# A nanobody against a Micromonospora VOC family protein

A tryptophan sits on a strand of this target, a VOC family protein from Micromonospora globbae, in a site that also includes a proline-rich tail and some acidic loop residues. The structures and binding effects described here were all computed, and none was measured.

Target sequence: MTVSNGVTWFEIGTERPDEAQRFYGDVFGWRFTEEGGGGATYRTTEAADGGIGGAIRGTDGAASTYAIFYVQVTDVEETCRRVEAAGGAVVVPAKTNPNGLTSAHLRDPAGNRFGVFTPPPAPGA

Starting nanobody: EVQLVESGGGLVQTGDSLRLSCAASGSTFGIEFMAWFRQAPGKQRELVARVDSDGVASYADFAKVRFTISRDTAKQTVYLQMSSLRPEDTAVYYCAVFKGMIMYWGQGTQVTVSS

Backbone model:
């Protein structure tokens, strides 16, 4: 599998995901699908025409908001180390979900938040 | 959304072959890989095989010898050729597609291998 370090996803973090969904729906016509269980804290969209898709994530107990891109990388843990060595910081440490996808949130030296992820690994990779 | 439709499951005897088929439709641009998983009664869902956008196939150890995954990119269709089937291969077989940061799943097709 060849990884290009490309931007392939976006995420909008908000404590008011219903309002965000209405806003992006009204302004851009984006349609959303609710992922996971009740409360629907993660909602995905193709946005428009076959481009980069993304999600609205409801944030818990924090008044923080963000609008970030995700870079698809080969190794999230190594990327986190490289970001720190280059003057950035880790905001949300690497976490692997049950399907094997690993992701993290990072900050560049100026404080801009972005995400990285690695798809579920291939068997025997 | 990506919609996935599996076909080709059924009841077969030990030693038979079976070909599963899965067509992806809807928003299929940017698919990173297509895959087959299976889930036997009382077991966790497990990867059988996957094929990435470059056509590189990868297999779980149990599938390496007897199963072949292939992909028709023009039709966004993935196939699983299963040979020398055993009762242990009895399971619901699920088509899956990974795109963006999301795994999309089909409804599954039952494969039953009688002794």
């Amino acid at each position: 599998m060849t990884v290009s370090n490309g931007v392939t996803w976006f995420e909008i973090g908000t404590e008011r995901p219903d309002e965000a969904q209405r806003f992006y729906g009204d302004v851009f016509g984006w349609r959303f699908t609710e992922e996971g269980g009740g409360g629907a804290t993660y909602r995905t969209t193709e946005a428009a025409d076959g481009g980069i898709g993304g999600a609205i994530r409801g944030t818990d107990g924090a008044a923080s908001t963000y609008a970030i891109f995700y870079v698809q990388v080969t190794d999230v843990e190594e990327t986190c180390r490289r970001v720190e060595a280059a003057g950035g910081a880790v905001v949300v440490p690497a976490k692997t979900n049950p399907n094997g996808l690993t992701s993290a949130h990072l900050r560049d030296p100026a404080g801009n938040r972005f995400g990285v992820f690695t798809p579920p690994p291939a068997p025997g990779a | 959304e990506v919609q996935l439709v599996e076909s080709g499951g059924g009841l077969v005897q030990t030693g038979d072959s079976l070909r599963l088929s899965c067509a992806a439709s809807g928003s299929t641009f940017g698919i990173e890989f297509m895959a087959w998983f299976r889930q036997a009664p009382g077991k966790q869902r497990e990867l059988v095989a996957r094929v990435d956008s470059d056509g590189v196939a990868s297999y779980a150890d149990f599938a390496k010898v007897r199963f072949t995954i292939s992909r028709d990119t023009a039709k966004q269709t993935v196939y699983l050729q299963m040979s020398s089937l055993r009762p242990e291969d009895t399971a619901v077989y699920y088509c899956a597609v990974f795109k963006g940061m999301i795994m999309y799943w089909g409804q599954g097709t039952q494969v039953t291998v009688s002794s």

Numbering runs sequentially along each chain, without an antibody scheme. The nanobody's CDR3 initially covered that tryptophan, W9, while CDR2 lay along the target's tail, P119 to P123. Each mutant was made from the running best and compared with it, and substitutions were carried forward only when they improved on it.

## The acidic edge and the proline tail

S27D changed a CDR1 serine that rested against the target's E46. Predicted affinity fell. The aspartate kept that contact but brought like charges together, which probably outweighed new hydrogen bonds elsewhere.

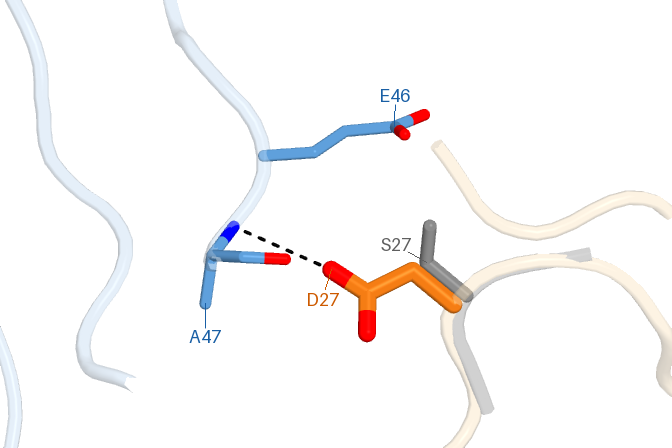
S27D beside the target's E46 and A47, with the old side chain gray, the new one orange and target residues blue. Here and below, any dashes link polar atoms that lie close in one sampled model; the description keeps to bonds found in a majority of the models.

F98L replaced a CDR3 ring that lay against the target's L101, P119 and P120. The result was a large predicted loss. Leucine reached only P119, suggesting that it was too small to span this hydrophobic patch.

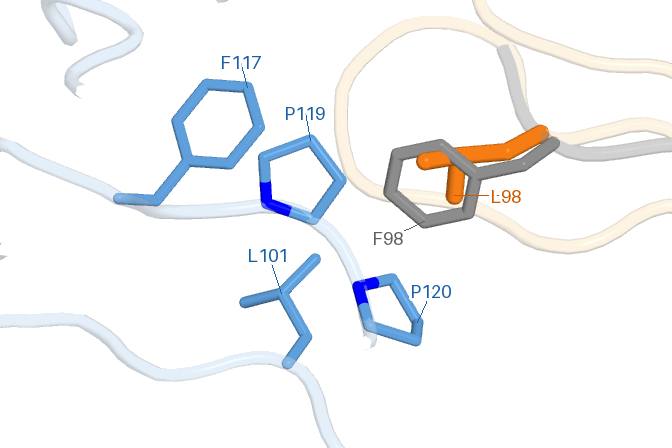
F98L with the target's L101, F117, P119 and P120.

F29S+Y59L altered two peripheral residues: F29 in CDR1 grazed the target's G50, and Y59 in CDR2 grazed its P123. The pair was expected to hurt. S29 made no lasting contact, L59 still brushed P123, and the binder's M103 met the target's P120. These shifts offered no clear explanation.

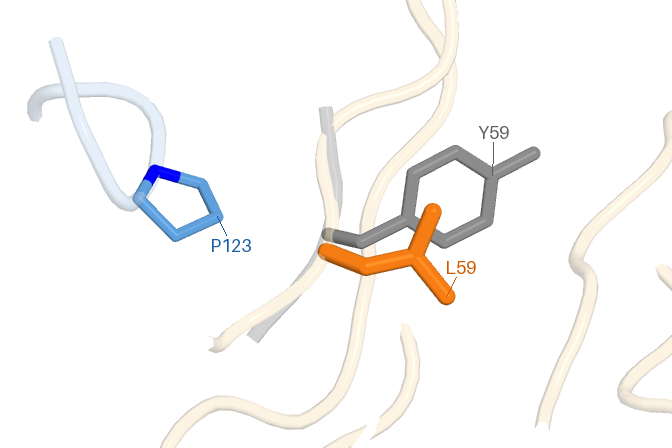
Y59L near the target's P123.

S27N+R50Y changed the serine beside the target's E46 and a CDR2 arginine that hydrogen-bonded to the backbone of the target's P120 while lying along A122 and P123. Predicted affinity dropped sharply. The mutant could not be placed reliably, and neither substitution could be singled out.

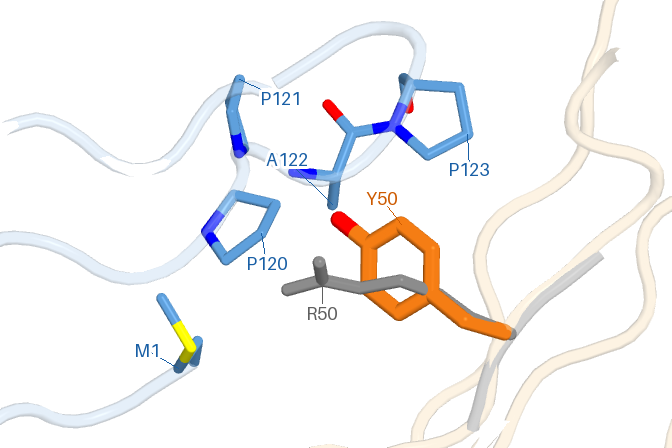
R50Y laid onto the earlier design's pose, with the target's M1 and P120 to P123.

R50I changed only that tail-binding arginine. It brought a large predicted loss, with no dependable binding pose. Prolines offer backbone carbonyls as hydrogen-bond acceptors, and isoleucine's side chain has nothing to donate to them, a likely cause.

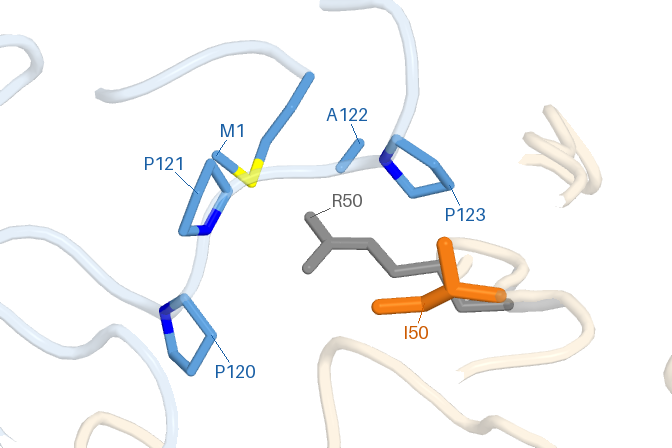
R50I laid onto the earlier design's pose, with the target's M1 and P120 to P123.

## The strand surface and its acidic rim

M101R replaced the CDR3 methionine nestled among the target's W9, Y70, L101 and F117. This was expected to hurt badly. No convincing pose emerged, plausibly because a charged group is costly to bury among such hydrophobic side chains.

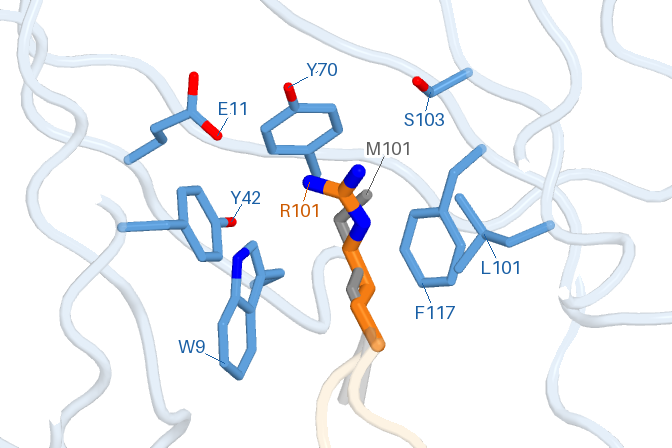
M101R amid target residues including W9, Y70, L101 and F117.

Y104K swapped a CDR3 tyrosine that only skimmed the target's E46. Predicted affinity rose, and the mutant became the running best. Lysine formed a salt bridge with the target's E35, apparently turning a marginal contact into a useful charge pair.

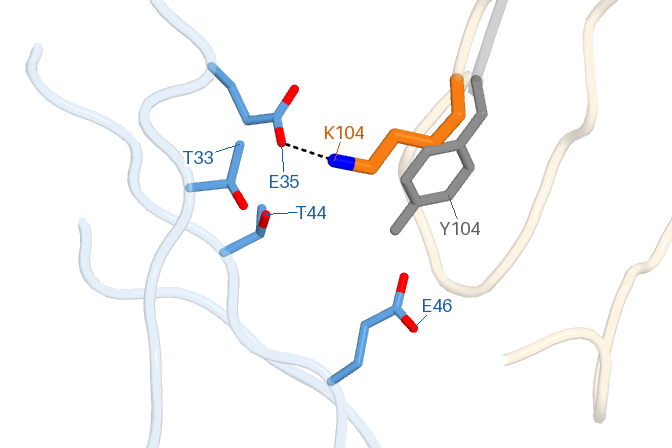
Y104K with the target's T33, E35, T44 and E46.

K99G removed a CDR3 lysine that formed a salt bridge with the target's E46. A large predicted loss followed. Glycine held no steady contact, although the binder's F29 now touched E46. Losing the charge pair probably mattered, and glycine may also have loosened the loop.

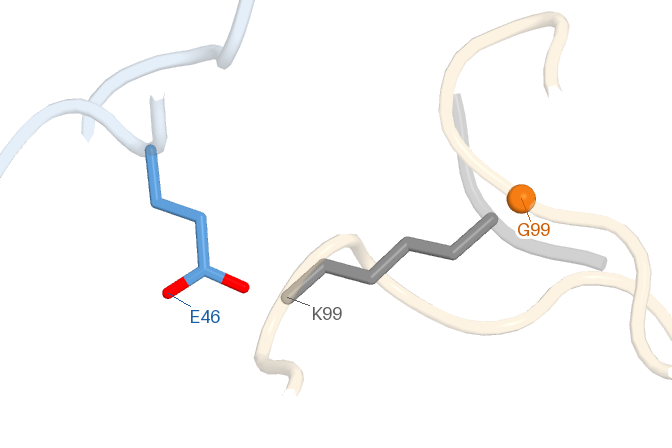
K99G near the target's E46.

## Along the tail

R50Y, this time alone, replaced an arginine that now hydrogen-bonded to the target's backbone at both P120 and P121. Predicted affinity fell steeply. Tyrosine merely grazed P121, and the target's P123 left the binder's S58 for F33, F37 and M103. Like isoleucine, tyrosine seemed unable to reproduce arginine's hold on the backbone.

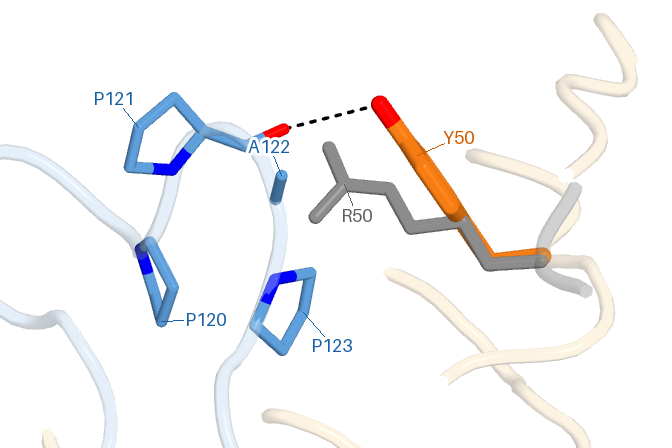
R50Y with the target's P120 to P123.

S58R lengthened a CDR2 serine that sat against the target's P123. The substitution was expected to hurt. Arginine touched both A122 and P123, but a hydrogen bond between the binder's S27 and the target's E46 disappeared. The extra bulk may have nudged the whole nanobody.

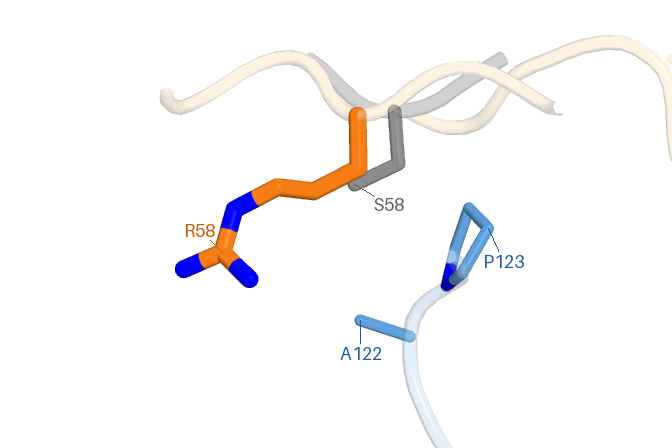
S58R beside the target's A122 and P123.

F98I returned to the ring spanning the target's L101, P119 and P120. The predicted loss was large, and the pose became uncertain. Together with the leucine result, this suggested that hydrophobicity alone was insufficient here.

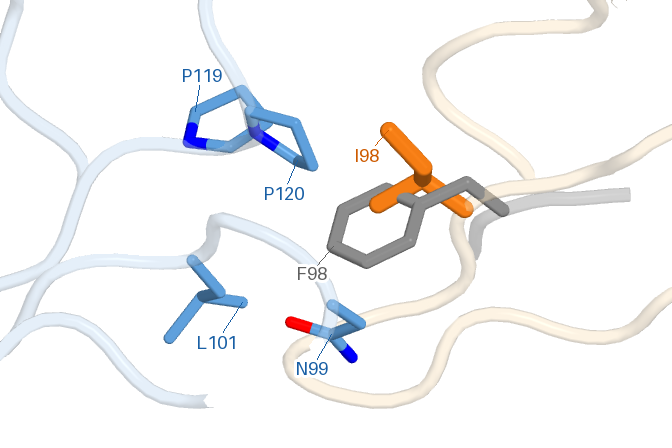
F98I with the target's N99, L101, P119 and P120.

F98W put a larger ring on that same patch. It gave a predicted gain and joined Y104K in the running best. Tryptophan kept phenylalanine's partners and reached the target's N99, while the binder's D54 settled against the target's M1. A broad aromatic face probably suits these prolines better than a branched chain does.

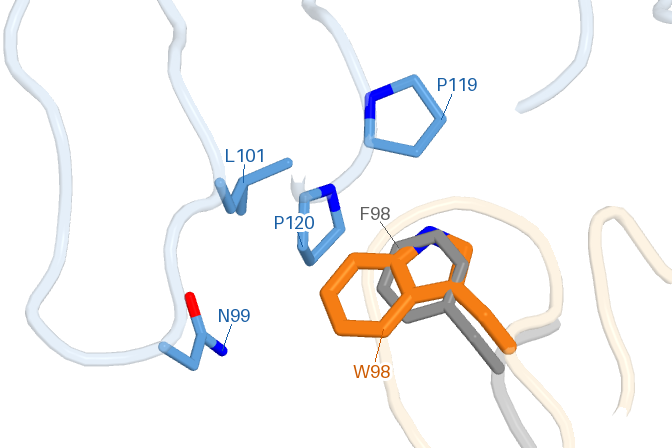
F98W with the target's N99, L101, P119 and P120.

## CDR1 and CDR2 at the target's termini

S58L+Y59D changed neighboring CDR2 residues, the serine resting on the target's P123 and the tyrosine grazing it. Predicted affinity plunged, and no reliable pose was found. Either added bulk or the new charge could have been responsible.

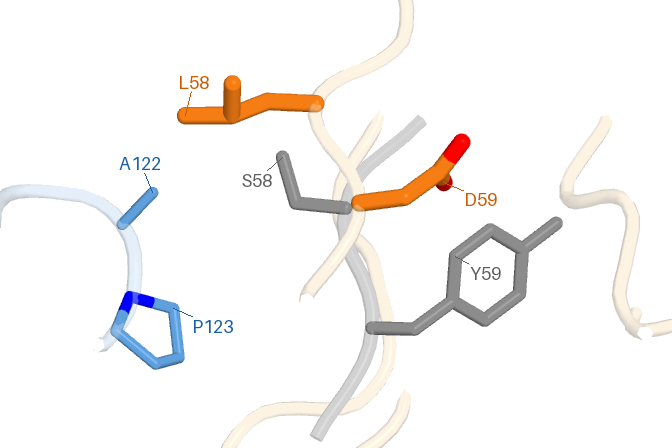
S58L+Y59D near the target's A122 and P123.

E32Y+S58W replaced a CDR1 glutamate, which hydrogen-bonded to the target's Q72 and touched P119, along with the serine beside the target's P123. The pair produced a large predicted loss. Y32 kept only P119, while W58 contacted A122 and hydrogen-bonded to the P123 backbone. Meanwhile the binder's R50 lost P123, and its W98 lost the target's N99 and P119, so the new rings may have displaced established contacts.

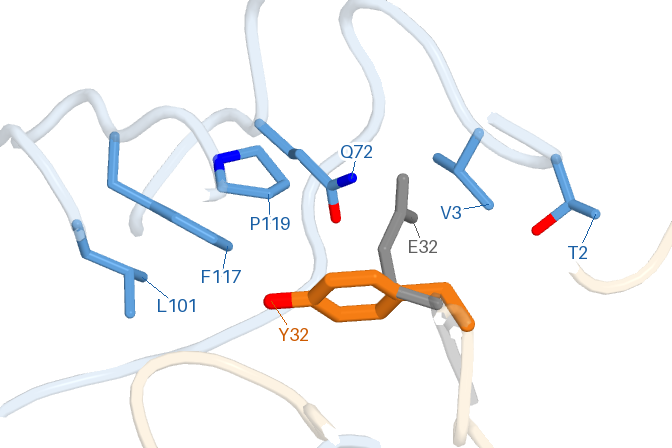
E32Y with target residues including Q72, F117 and P119.

E32M+D54E changed the same partner of the target's Q72, plus a CDR2 aspartate touching the target's M1. Predicted affinity declined. M32 touched Q72 and P119 without the hydrogen bond, while E54 gained one to the M1 backbone. The trade may have been unfavorable, though neither substitution was tested alone.

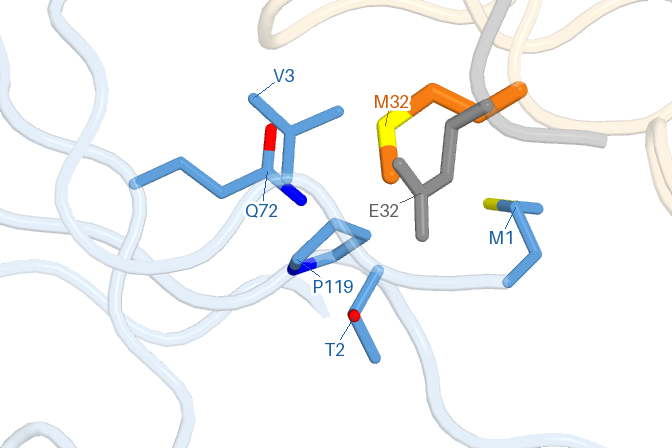
E32M with target residues including M1, Q72 and P119.

S58I placed a branched side chain where serine met the target's P123. This was expected to hurt severely, and the complex could not be modelled with confidence. Every mutant with a larger residue here had fared worse, suggesting limited room beside the tail.

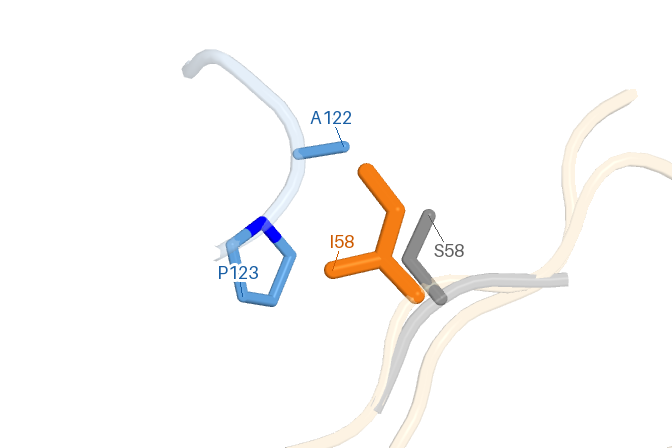
S58I laid onto the earlier design's pose, beside the target's A122 and P123.

## Around the tail's margins

Y59L, now alone, replaced the tyrosine that skimmed the target's P123. Predicted affinity was essentially unchanged, so the running best stayed. Leucine made similarly faint contact. This hinted that F29S had caused the earlier F29S+Y59L loss, although the background had since changed.

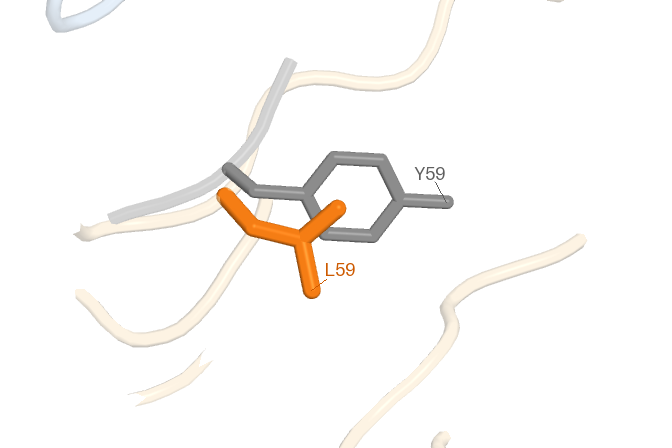
Y59L, with no target residue close enough to be drawn.

F33Y added a hydroxyl to a CDR1 ring that by now only brushed the target's P120. The outcome was a large predicted loss, with no trustworthy pose. Such a light contact did not explain it, though the hydroxyl may have lacked room or a partner.

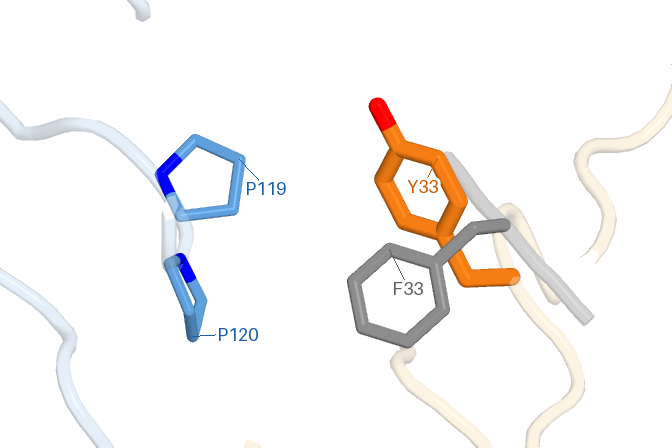
F33Y near the target's P119 and P120.

F29S+M103Y changed the phenylalanine grazing the target's G50 and a CDR3 methionine with no stable target contact. Predicted affinity rose, making this the running best. S29 stayed clear of the target, but Y103 and the binder's F33 both lay against the target's P120, while W98 lost touch with the target's N99. Aromatic packing on proline was a plausible reason, although M103Y was never tested alone.

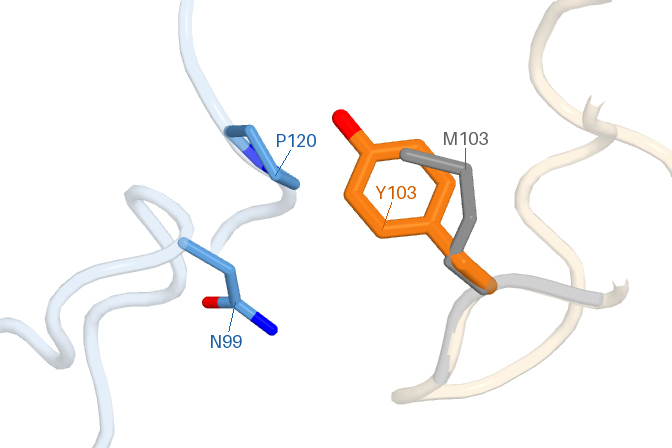
M103Y with the target's N99 and P120.

## What this target wants

The best design overall carried F29S+F98W+M103Y+Y104K. It showed a large predicted gain over the start, with a confidently modelled interface.

Final nanobody: EVQLVESGGGLVQTGDSLRLSCAASGSTSGIEFMAWFRQAPGKQRELVARVDSDGVASYADFAKVRFTISRDTAKQTVYLQMSSLRPEDTAVYYCAVWKGMIYKWGQGTQVTVSS

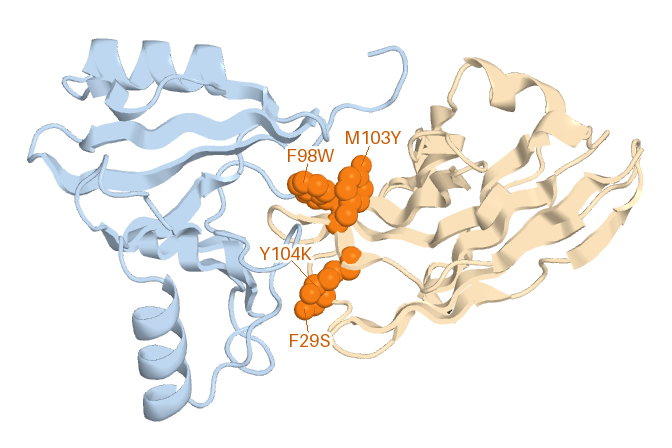
The final complex, with the target pale blue, the binder pale orange and side chains that differ from the start as orange spheres.

The predictions favor hydrophobic residues over the target's W9, supplied here by the binder's M101 and I102, and aromatic rings around the target's P119 and P120. That means tryptophan at binder position 98, phenylalanine at 33 and probably tyrosine at 103. They also favor the binder's R50 for hydrogen bonds to the tail's backbone, a small serine at 58 and, less certainly, E32 opposite the target's Q72.

Near the target's E35 and E46, lysines at binder positions 104 and 99 were preferred, although neither salt bridge appeared among the final model's contacts. The substitutions expected to hurt were an acid at 27, a buried charge at 101, glycine at 99, branched aliphatic chains at 98, bulk at 58, a hydroxyl on the ring at 33, and isoleucine or tyrosine in place of R50.